Client: The target is a phosphopantetheine-containing protein from Gammaproteobacteria, and the binder is an antibody Fv.

Target sequence: MHKHEFIALVEDFMDIKLTESAMSMQLVDLEGWDSLHAVRLLSELEMLTGHPVPIPAFLKANTLGDIHRLATLEEAL

Starting design: VH: EVQLQESGPSLVKPSQTLSLTCSVTGDSVTSGYWNWIRKFPGNKLEYMGYISPSGRIRYNPSLESRISITRDTSKNQYYLQLNSVTTEDTATYFCARAYLIFTIDYWGQGTTLTVSS VL: QAVVTQESALTTSPGETVTLTCRSSTGAVDERHHPNWVQEKPDHLFTGLIGGADKRFPGVPARFSGSLIGDKAALTITGAQTEDEAIYFCALRQGKILVFGGGTKLTVL

Backbone model:
């Protein structure tokens, strides 16, 4: 999953507009982000990829870039 | 191997509700983004909206007051309703799959619907 | 409102290379526009070719390639064949939806 595809998925998922700098932004600073959004995004990624995303690694993510790396690594495996 | 087939009436009267069904084989309606697109006379395409893997729905703002997209996962189908139709809604309607948001890879055969009194 | 503009018609010959372009009224086309290319043959036969500007879908012939060239999305057919005679639409993301171009009629003589 390319960075721009992941950004589009998050923009749609959260109903927001992002720039590429958002990939390095802390999740806690992302407007409207909370634990419910985290769980729902994890579910969306698993449905799209057909592979489970590691919950412990997902919970350790601090940025959107961290989540993108997890989604890309699962596809490569 | 993913196949989409539109079905529904070919004629609807003005002010009525248009209702279409997309039947999907070779994939699950929970695995991807399932779209409705229409082609007007004169080769003009309009994106109508989608339903996401988790059931989130997004519409073209121009249609938002009249459109409804739903699905039935047990039948592996998704649906279009368009309320209060006019002759300007006469078009060929397509269902289409996107494997990622905004990446449409499979199209149905299309069904032509005429709005006429 | 974005307007997506394509050549209305192009003519090529078998074996030639032809490039179709897709422009946005709002500015330069990039990866964030998620360019799609779709082929329409007679009787409303739509076949997806390219997504994400340059990703060829499985089963699409290798002669079809997508790219970003200057400020436009481009579809290149390298070694055109008579069966490539069709209408080609591009679509670009604007906000939450895709916006389609008017289509390019490709004639192969």
């Amino acid at each position: 999953m390319h960075k721009h595809e992941f950004i589009a998925l998050v923009e749609d998922f959260m109903d927001i507009k992002l720039t590429e700098s958002a990939m390095s932004m802390q999740l806690v600073d992302l407007e409207g982000w909370d634990s419910l959004h985290a769980v729902r995004l994890l579910s969306e990624l698993e449905m799209l990829t057909g592979h489970p995303v590691p919950i412990p690694a997902f919970l350790k993510a601090n940025t959107l870039g961290d989540i993108h790396r997890l989604a890309t690594l699962e596809e490569a495996l | 191997e993913v196949q989409l087939q539109e079905s529904g009436p070919s004629l609807v009267k003005p002010s009525q509700t248009l209702s279409l069904t997309c039947s999907v084989t070779g994939d699950s309606v929970t695995s991807g983004y399932w779209n409705w697109i229409r082609k007007f006379p004169g080769n003009k395409l309009e994106y109508m909206g989608y339903i996401s893997p988790s059931g989130r729905i997004r519409y073209n703002p121009s249609l938002e007051s009249r459109i409804s997209i739903t699905r039935d996962t047990s039948k592996n189908q998704y649906y279009l309703q368009l309320n209060s139709v006019t002759t300007e809604d006469t078009a060929t309607y397509f269902c289409a799959r996107a494997y990622l948001i905004f990446t449409i890879d499979y199209w149905g055969q299309g069904t032509t619907l005429t709005v006429s009194s | 409102q974005a307007v997506v503009t394509q050549e209305s018609a192009l003519t090529t010959s078998p074996g030639e290379t032809v490039t179709l372009t897709c422009r946005s009224s709002t500015g330069a086309v990039d990866e964030r526009h998620h360019p799609n290319w779709v082929q329409e043959k007679p009787d409303h036969l739509f076949t997806g070719l390219i997504g994400g500007a340059d990703k060829r879908f499985p089963g699409v012939p290798a002669r079809f390639s997508g790219s970003l060239i200057g400020d436009k999305a481009a579809l290149t057919i390298t070694g055109a064949q008579t069966e490539d005679e069709a209408i080609y639409f591009c679509a670009l993301r604007q906000g939450k939806i895709l916006v389609f171009g008017g289509g390019t009629k490709l004639t192969v003589l």

Where does the antibody sit?

Consultant: On an acidic, mostly helical surface that includes target E5, E11, D12 and E44, with nonpolar spots at A8, F13 and L48. Numbering is sequential along each chain. All structures and binding outcomes here are computed predictions, not measurements.

Client: Each step builds on the best design so far, the parent sequence. Rate heavy-chain Y99F: helps, hurts, or neutral?

Consultant: It is predicted to hurt. This CDR-H3 tyrosine only grazes target L48. The variant has no reliable pose, and that faint contact doesn't explain why losing a hydroxyl matters.

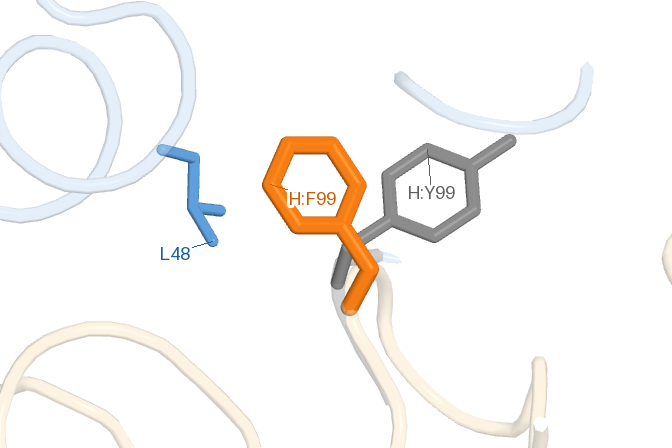
Heavy-chain Y99F near target L48, with the old side chain gray, the new one orange and the target blue. The close-ups each come from a single predicted structure, whose polar contacts are dashed; the description keeps to bonds found in a majority of the models.

Client: Does heavy-chain L100G raise, lower, or preserve binding?

Consultant: It lowers predicted binding. The CDR-H3 leucine rests against target E5, while the glycine variant cannot be placed confidently. Glycine removes the side chain and may loosen the loop.

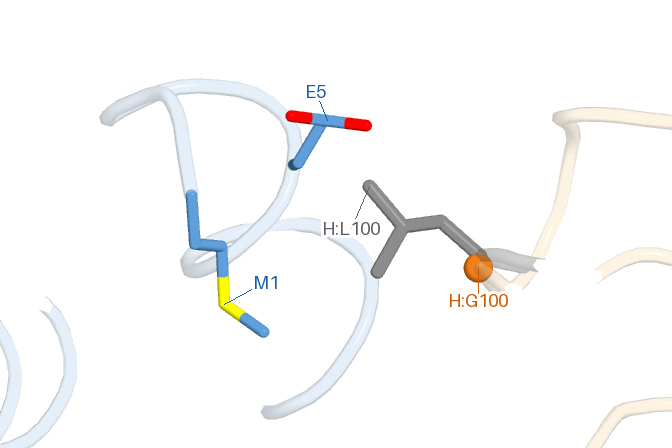
Heavy-chain L100G with target M1 and E5.

Client: Does heavy-chain S52M outperform the parent sequence?

Consultant: No, it is predicted to underperform badly. The small CDR-H2 serine just reaches target E44, and methionine yields no dependable pose. A long side chain may simply lack room here.

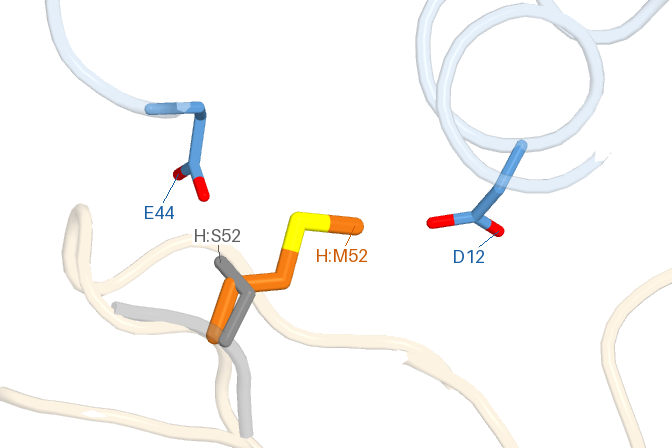
Heavy-chain S52M with target D12 and E44.

Client: Suppose someone swaps in heavy-chain R56H. Is that an upgrade?

Consultant: No, a predicted downgrade. This CDR-H2 arginine forms salt bridges with target D12 and E44 and lies against F13. The variant's pose is uncertain, but histidine, shorter and mostly uncharged, probably cannot span both acids.

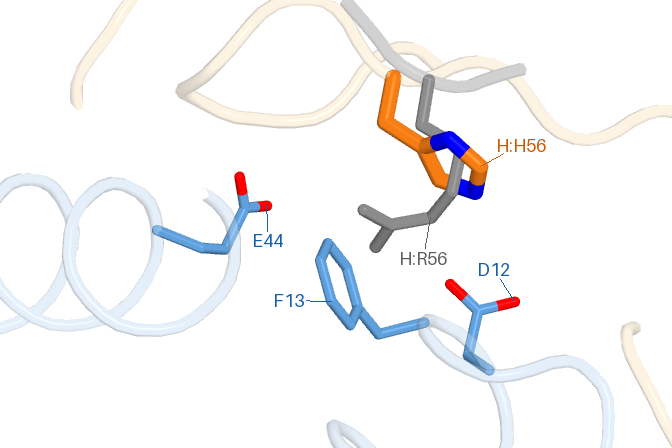
Heavy-chain R56H with target D12, F13 and E44.

Client: Is heavy-chain S54V an upgrade or a downgrade?

Consultant: Neither; the prediction is a sideways move. In CDR-H2, serine's hydrogen bond to target E44 gives way to valine packing against S43, E44 and M47. The trade seems even, and serine stays.

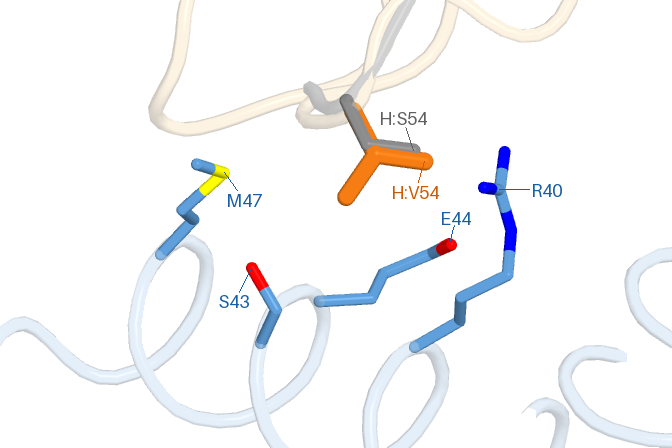
Heavy-chain S54V with target R40, S43, E44 and M47.

Client: Rate light-chain H34G: helps, hurts, or neutral?

Consultant: It hurts in the model. The CDR-L1 histidine nestles against target H4 and A8. Glycine offers no ring to fill that space, which may be why no convincing pose emerges.

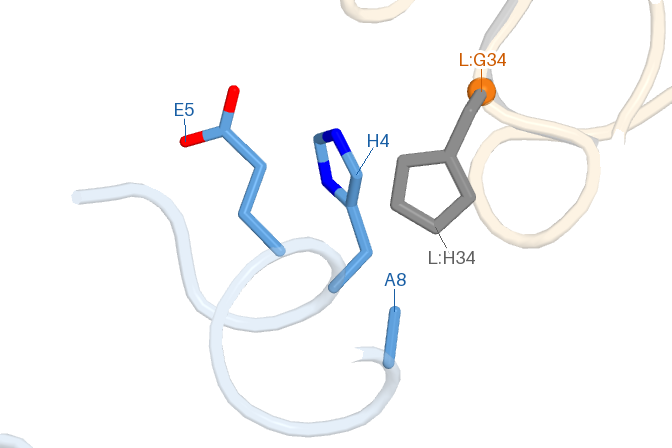
Light-chain H34G with target H4, E5 and A8.

Client: Does light-chain K55R raise, lower, or preserve binding?

Consultant: It raises predicted binding and joins the parent sequence. This CDR-L2 position keeps its salt bridge to target E5, although light-chain H34 loses contact with target A8. Arginine's broad, flat charged group may pair better with the carboxylate.

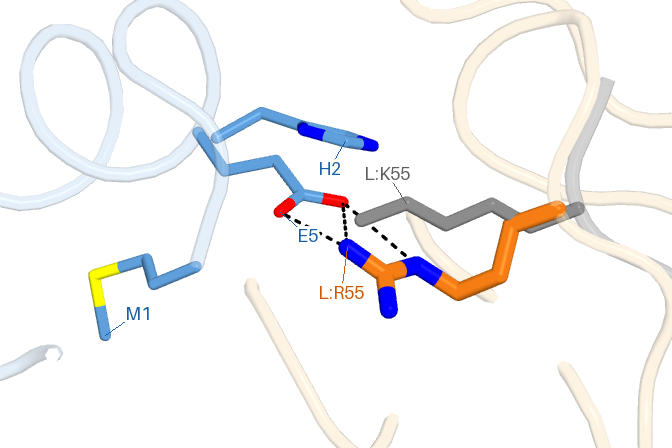
Light-chain K55R with target M1, H2 and E5.

Client: Does heavy-chain F102Y outperform that new parent?

Consultant: No, they are expected to perform alike, so phenylalanine stays. Either ring in CDR-H3 sits against target A8, and the hydroxyl apparently adds little.

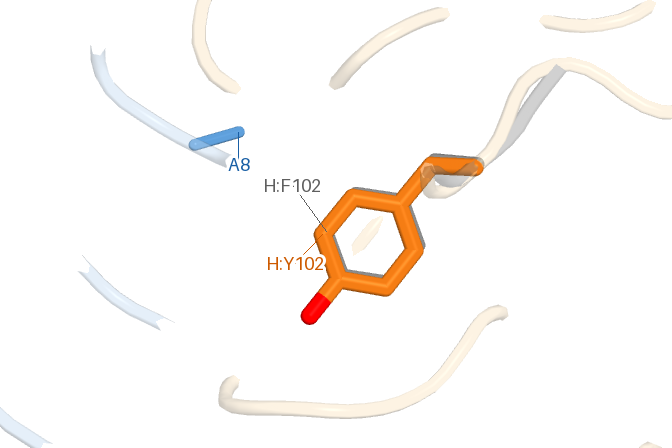
Heavy-chain F102Y with target A8.

Client: Suppose light-chain G52I goes in. Is that an upgrade?

Consultant: No, a modelled downgrade. The CDR-L2 glycine skims target H4, whereas isoleucine presses against H2, H4 and E5. Packing grows elsewhere too, but light-chain H34 exchanges its packing against target H4 for a hydrogen bond to that backbone. Perhaps the added bulk disturbs the fit.

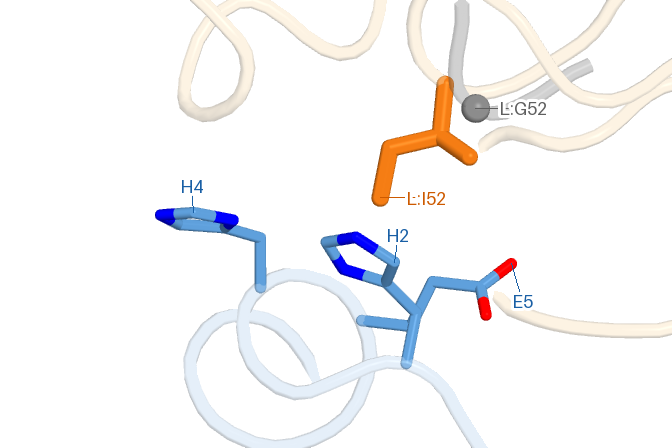
Light-chain G52I with target H2, H4 and E5.

Client: Is heavy-chain L100A an upgrade or a downgrade?

Consultant: Neither, by prediction, and leucine stays. Alanine still meets target E5, and heavy-chain T103 gains a hydrogen bond to that acid. Set beside the glycine result, this suggests that a small side chain is enough.

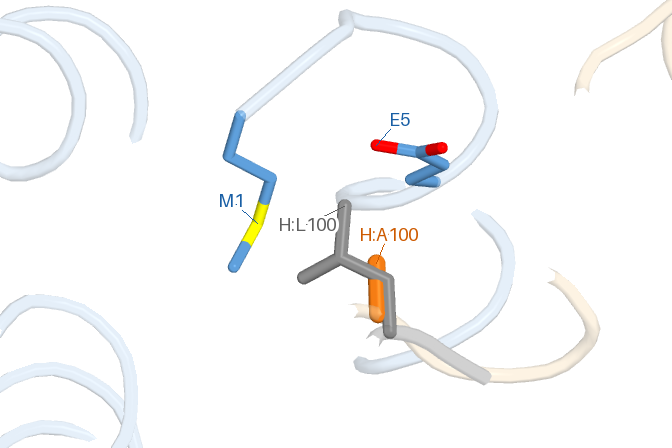
Heavy-chain L100A with target M1 and E5.

Client: Rate light-chain H34N: helps, hurts, or neutral?

Consultant: It is expected to hurt. In this parent, histidine lies against target H4 and E5. Asparagine scarcely reaches H4, and heavy-chain F102 loses target A8, though light-chain R32 and R93 gain some packing. As with glycine, the ring seems to be missed.

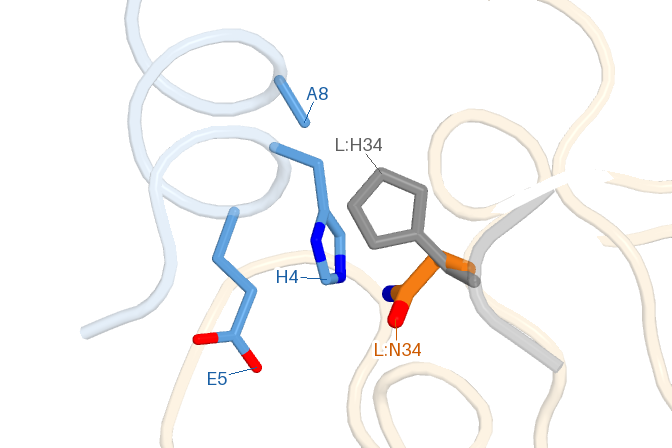
Light-chain H34N with target H4, E5 and A8.

Client: Does light-chain R32Y raise, lower, or preserve binding?

Consultant: It preserves predicted binding. The CDR-L1 arginine forms a salt bridge with target E11 and a hydrogen bond to the L18 backbone. Tyrosine instead leans on target H4 and hydrogen-bonds to E20, which may compensate. The parent keeps arginine.

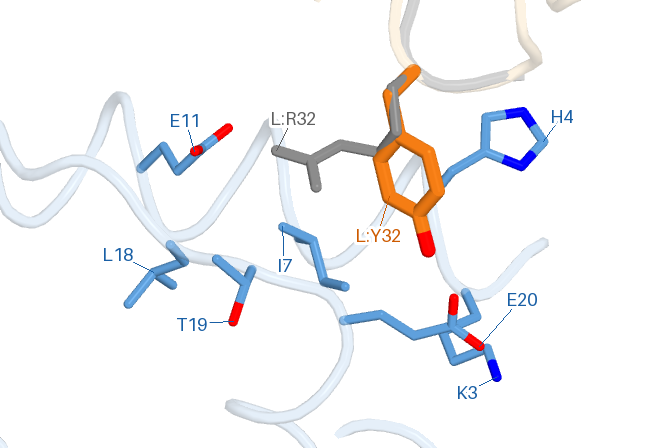
Light-chain R32Y with target residues including H4, E11, L18 and E20.

Client: Does light-chain K96L outperform the parent sequence?

Consultant: No, it underperforms in the prediction. The CDR-L3 lysine's salt bridge to target D15 is replaced by leucine resting against D12. A nonpolar contact with an acid is probably a poor substitute.

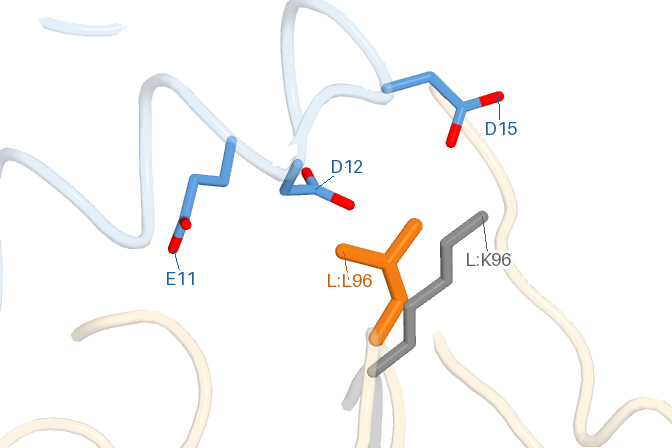
Light-chain K96L with target E11, D12 and D15.

Client: Suppose heavy-chain G32R and T103S go in together. Is that an upgrade?

Consultant: Yes, a predicted upgrade, and both carry forward. In CDR-H1, glycine only brushes target L48, while arginine hydrogen-bonds to its backbone. In CDR-H3, threonine grazes target E5, and serine has no lasting contact. Heavy-chain Y33 and R56 also gain hydrogen bonds to target D12, the latter to its backbone. Neither mutation is isolated, so the credit belongs to the pair.

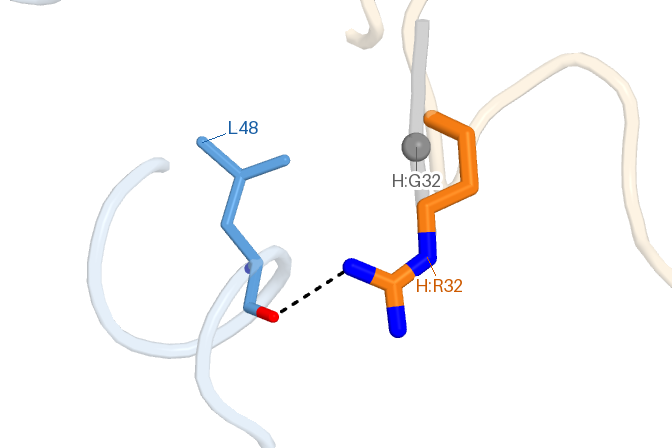
Heavy-chain G32R with target L48.

Client: Is heavy-chain S54G an upgrade or a downgrade?

Consultant: A computed upgrade, and it enters the parent sequence. Serine's hydrogen bond to target E44 dwindles to a faint touch, so the contacts don't explain the gain. Valine also gives up that bond without penalty, and glycine may additionally let CDR-H2 turn more comfortably.

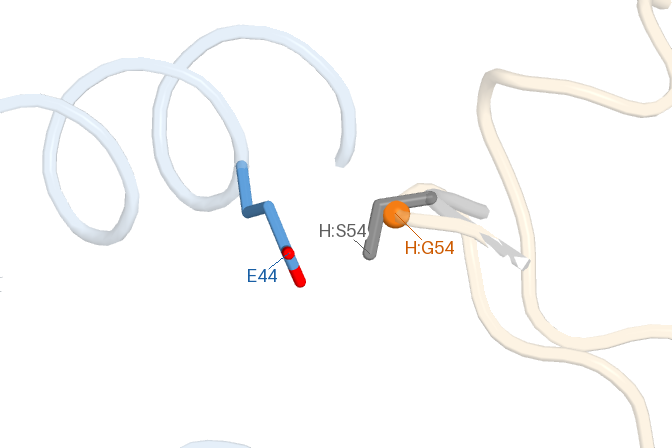
Heavy-chain S54G with target E44.

Client: Rate heavy-chain Y99K with light-chain R32L: helps, hurts, or neutral?

Consultant: The pair is predicted to hurt badly. Heavy-chain position 99 stays marginal, brushing target L48 instead of E5. The light-chain leucine keeps contact with target H4 but loses the arginine's bond to the L18 backbone and its salt bridge, which in this parent is to E20. New contacts, including a salt bridge from heavy-chain R58 to target D15, don't rescue it. This step cannot divide the blame.

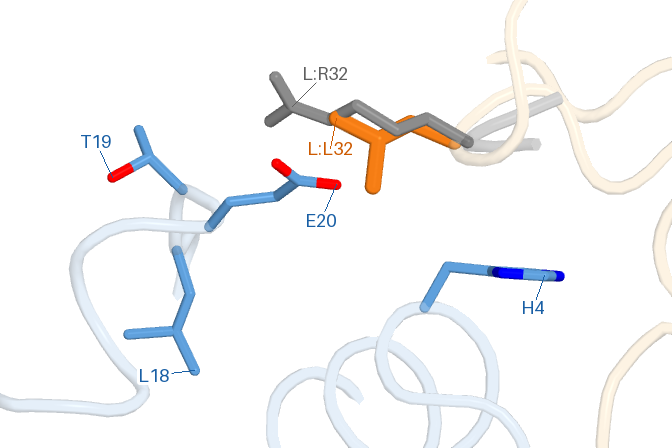
Light-chain R32L with target H4, L18, T19 and E20.

Client: Do light-chain R32D and K96L together raise, lower, or preserve binding?

Consultant: They preserve modelled binding, and the parent stands. Aspartate gives up target L18 and E20 and hardly meets H4, while leucine trades the D15 salt bridge for packing against E11 and D12. Light-chain R55 gains a hydrogen bond to target H2, and light-chain R93 meets target A8. Those gains may compensate, but it is unclear why K96L costs an earlier parent and is tolerated here.

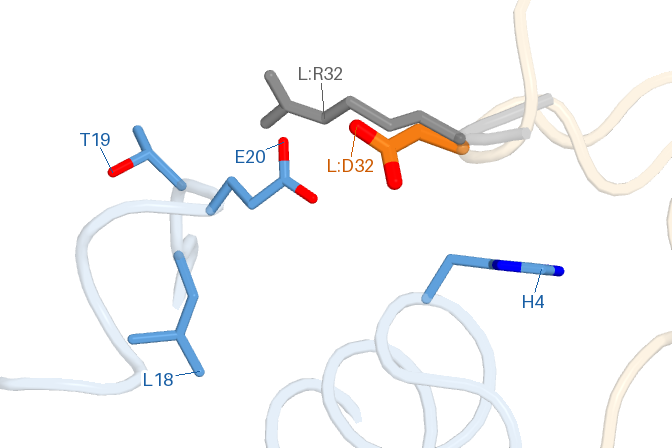
Light-chain R32D with target H4, L18, T19 and E20.

Client: Does light-chain R32D with light-chain R93W outperform the parent sequence?

Consultant: No, it is predicted to underperform. Aspartate hydrogen-bonds to target H4 in place of arginine's contacts. In CDR-L3, tryptophan loses the salt bridge to target E11 and finds no stable partner. Heavy-chain R58 also lets go of target D12, and light-chain H34 of the target H4 backbone. Since R32D is tolerated beside K96L, R93W is the likelier cause, though it is not isolated.

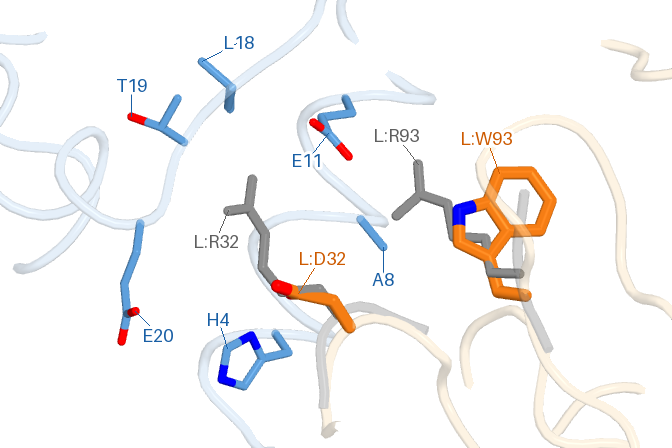
Light-chain R32D and R93W with target H4, A8, E11, L18, T19 and E20.

Client: Which design comes out best?

Consultant: The one carrying light-chain K55R and heavy-chain G32R, S54G and T103S. It is predicted to bind far better than the start, with a confidently modelled interface.

Final design: VH: EVQLQESGPSLVKPSQTLSLTCSVTGDSVTSRYWNWIRKFPGNKLEYMGYISPGGRIRYNPSLESRISITRDTSKNQYYLQLNSVTTEDTATYFCARAYLIFSIDYWGQGTTLTVSS VL: QAVVTQESALTTSPGETVTLTCRSSTGAVDERHHPNWVQEKPDHLFTGLIGGADRRFPGVPARFSGSLIGDKAALTITGAQTEDEAIYFCALRQGKILVFGGGTKLTVL

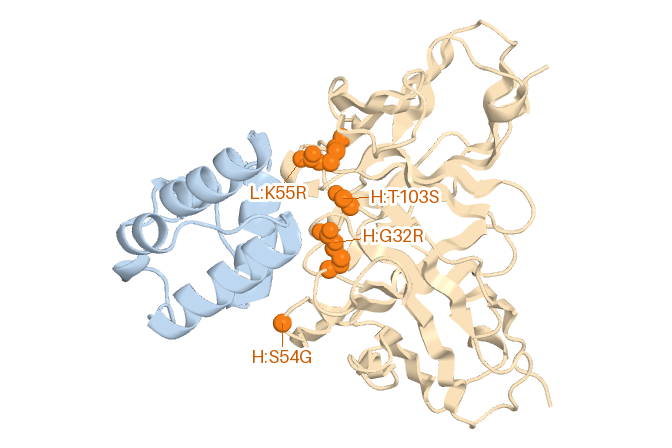
The final complex, with the target pale blue, the binder pale orange and the side chains that differ from the start as orange spheres.

Client: So what does this target want from a binder?

Consultant: The predictions favor long, positive side chains facing its acids. On the heavy chain, R56 spans target D12 and E44, while R58, Y33 and Y50 also bond to that aspartate. On the light chain, R55, R93 and K96 meet target E5, E11 and D15 respectively, with arginine preferred over lysine at 55. Light-chain position 32 is more forgiving.

For packing, they favor histidine at light-chain 34 against target H4, an aromatic ring at heavy-chain 102 against target A8, and leucine or alanine at heavy-chain 100. Elsewhere on the heavy chain, they favor serine at 52, glycine at 54, tyrosine at 99, and R32 together with S103. They disfavor bulk at position 52 of either chain, glycine at heavy-chain 100 or light-chain 34, and, in most settings, giving up the salt bridges of heavy-chain R56 and light-chain R93 and K96.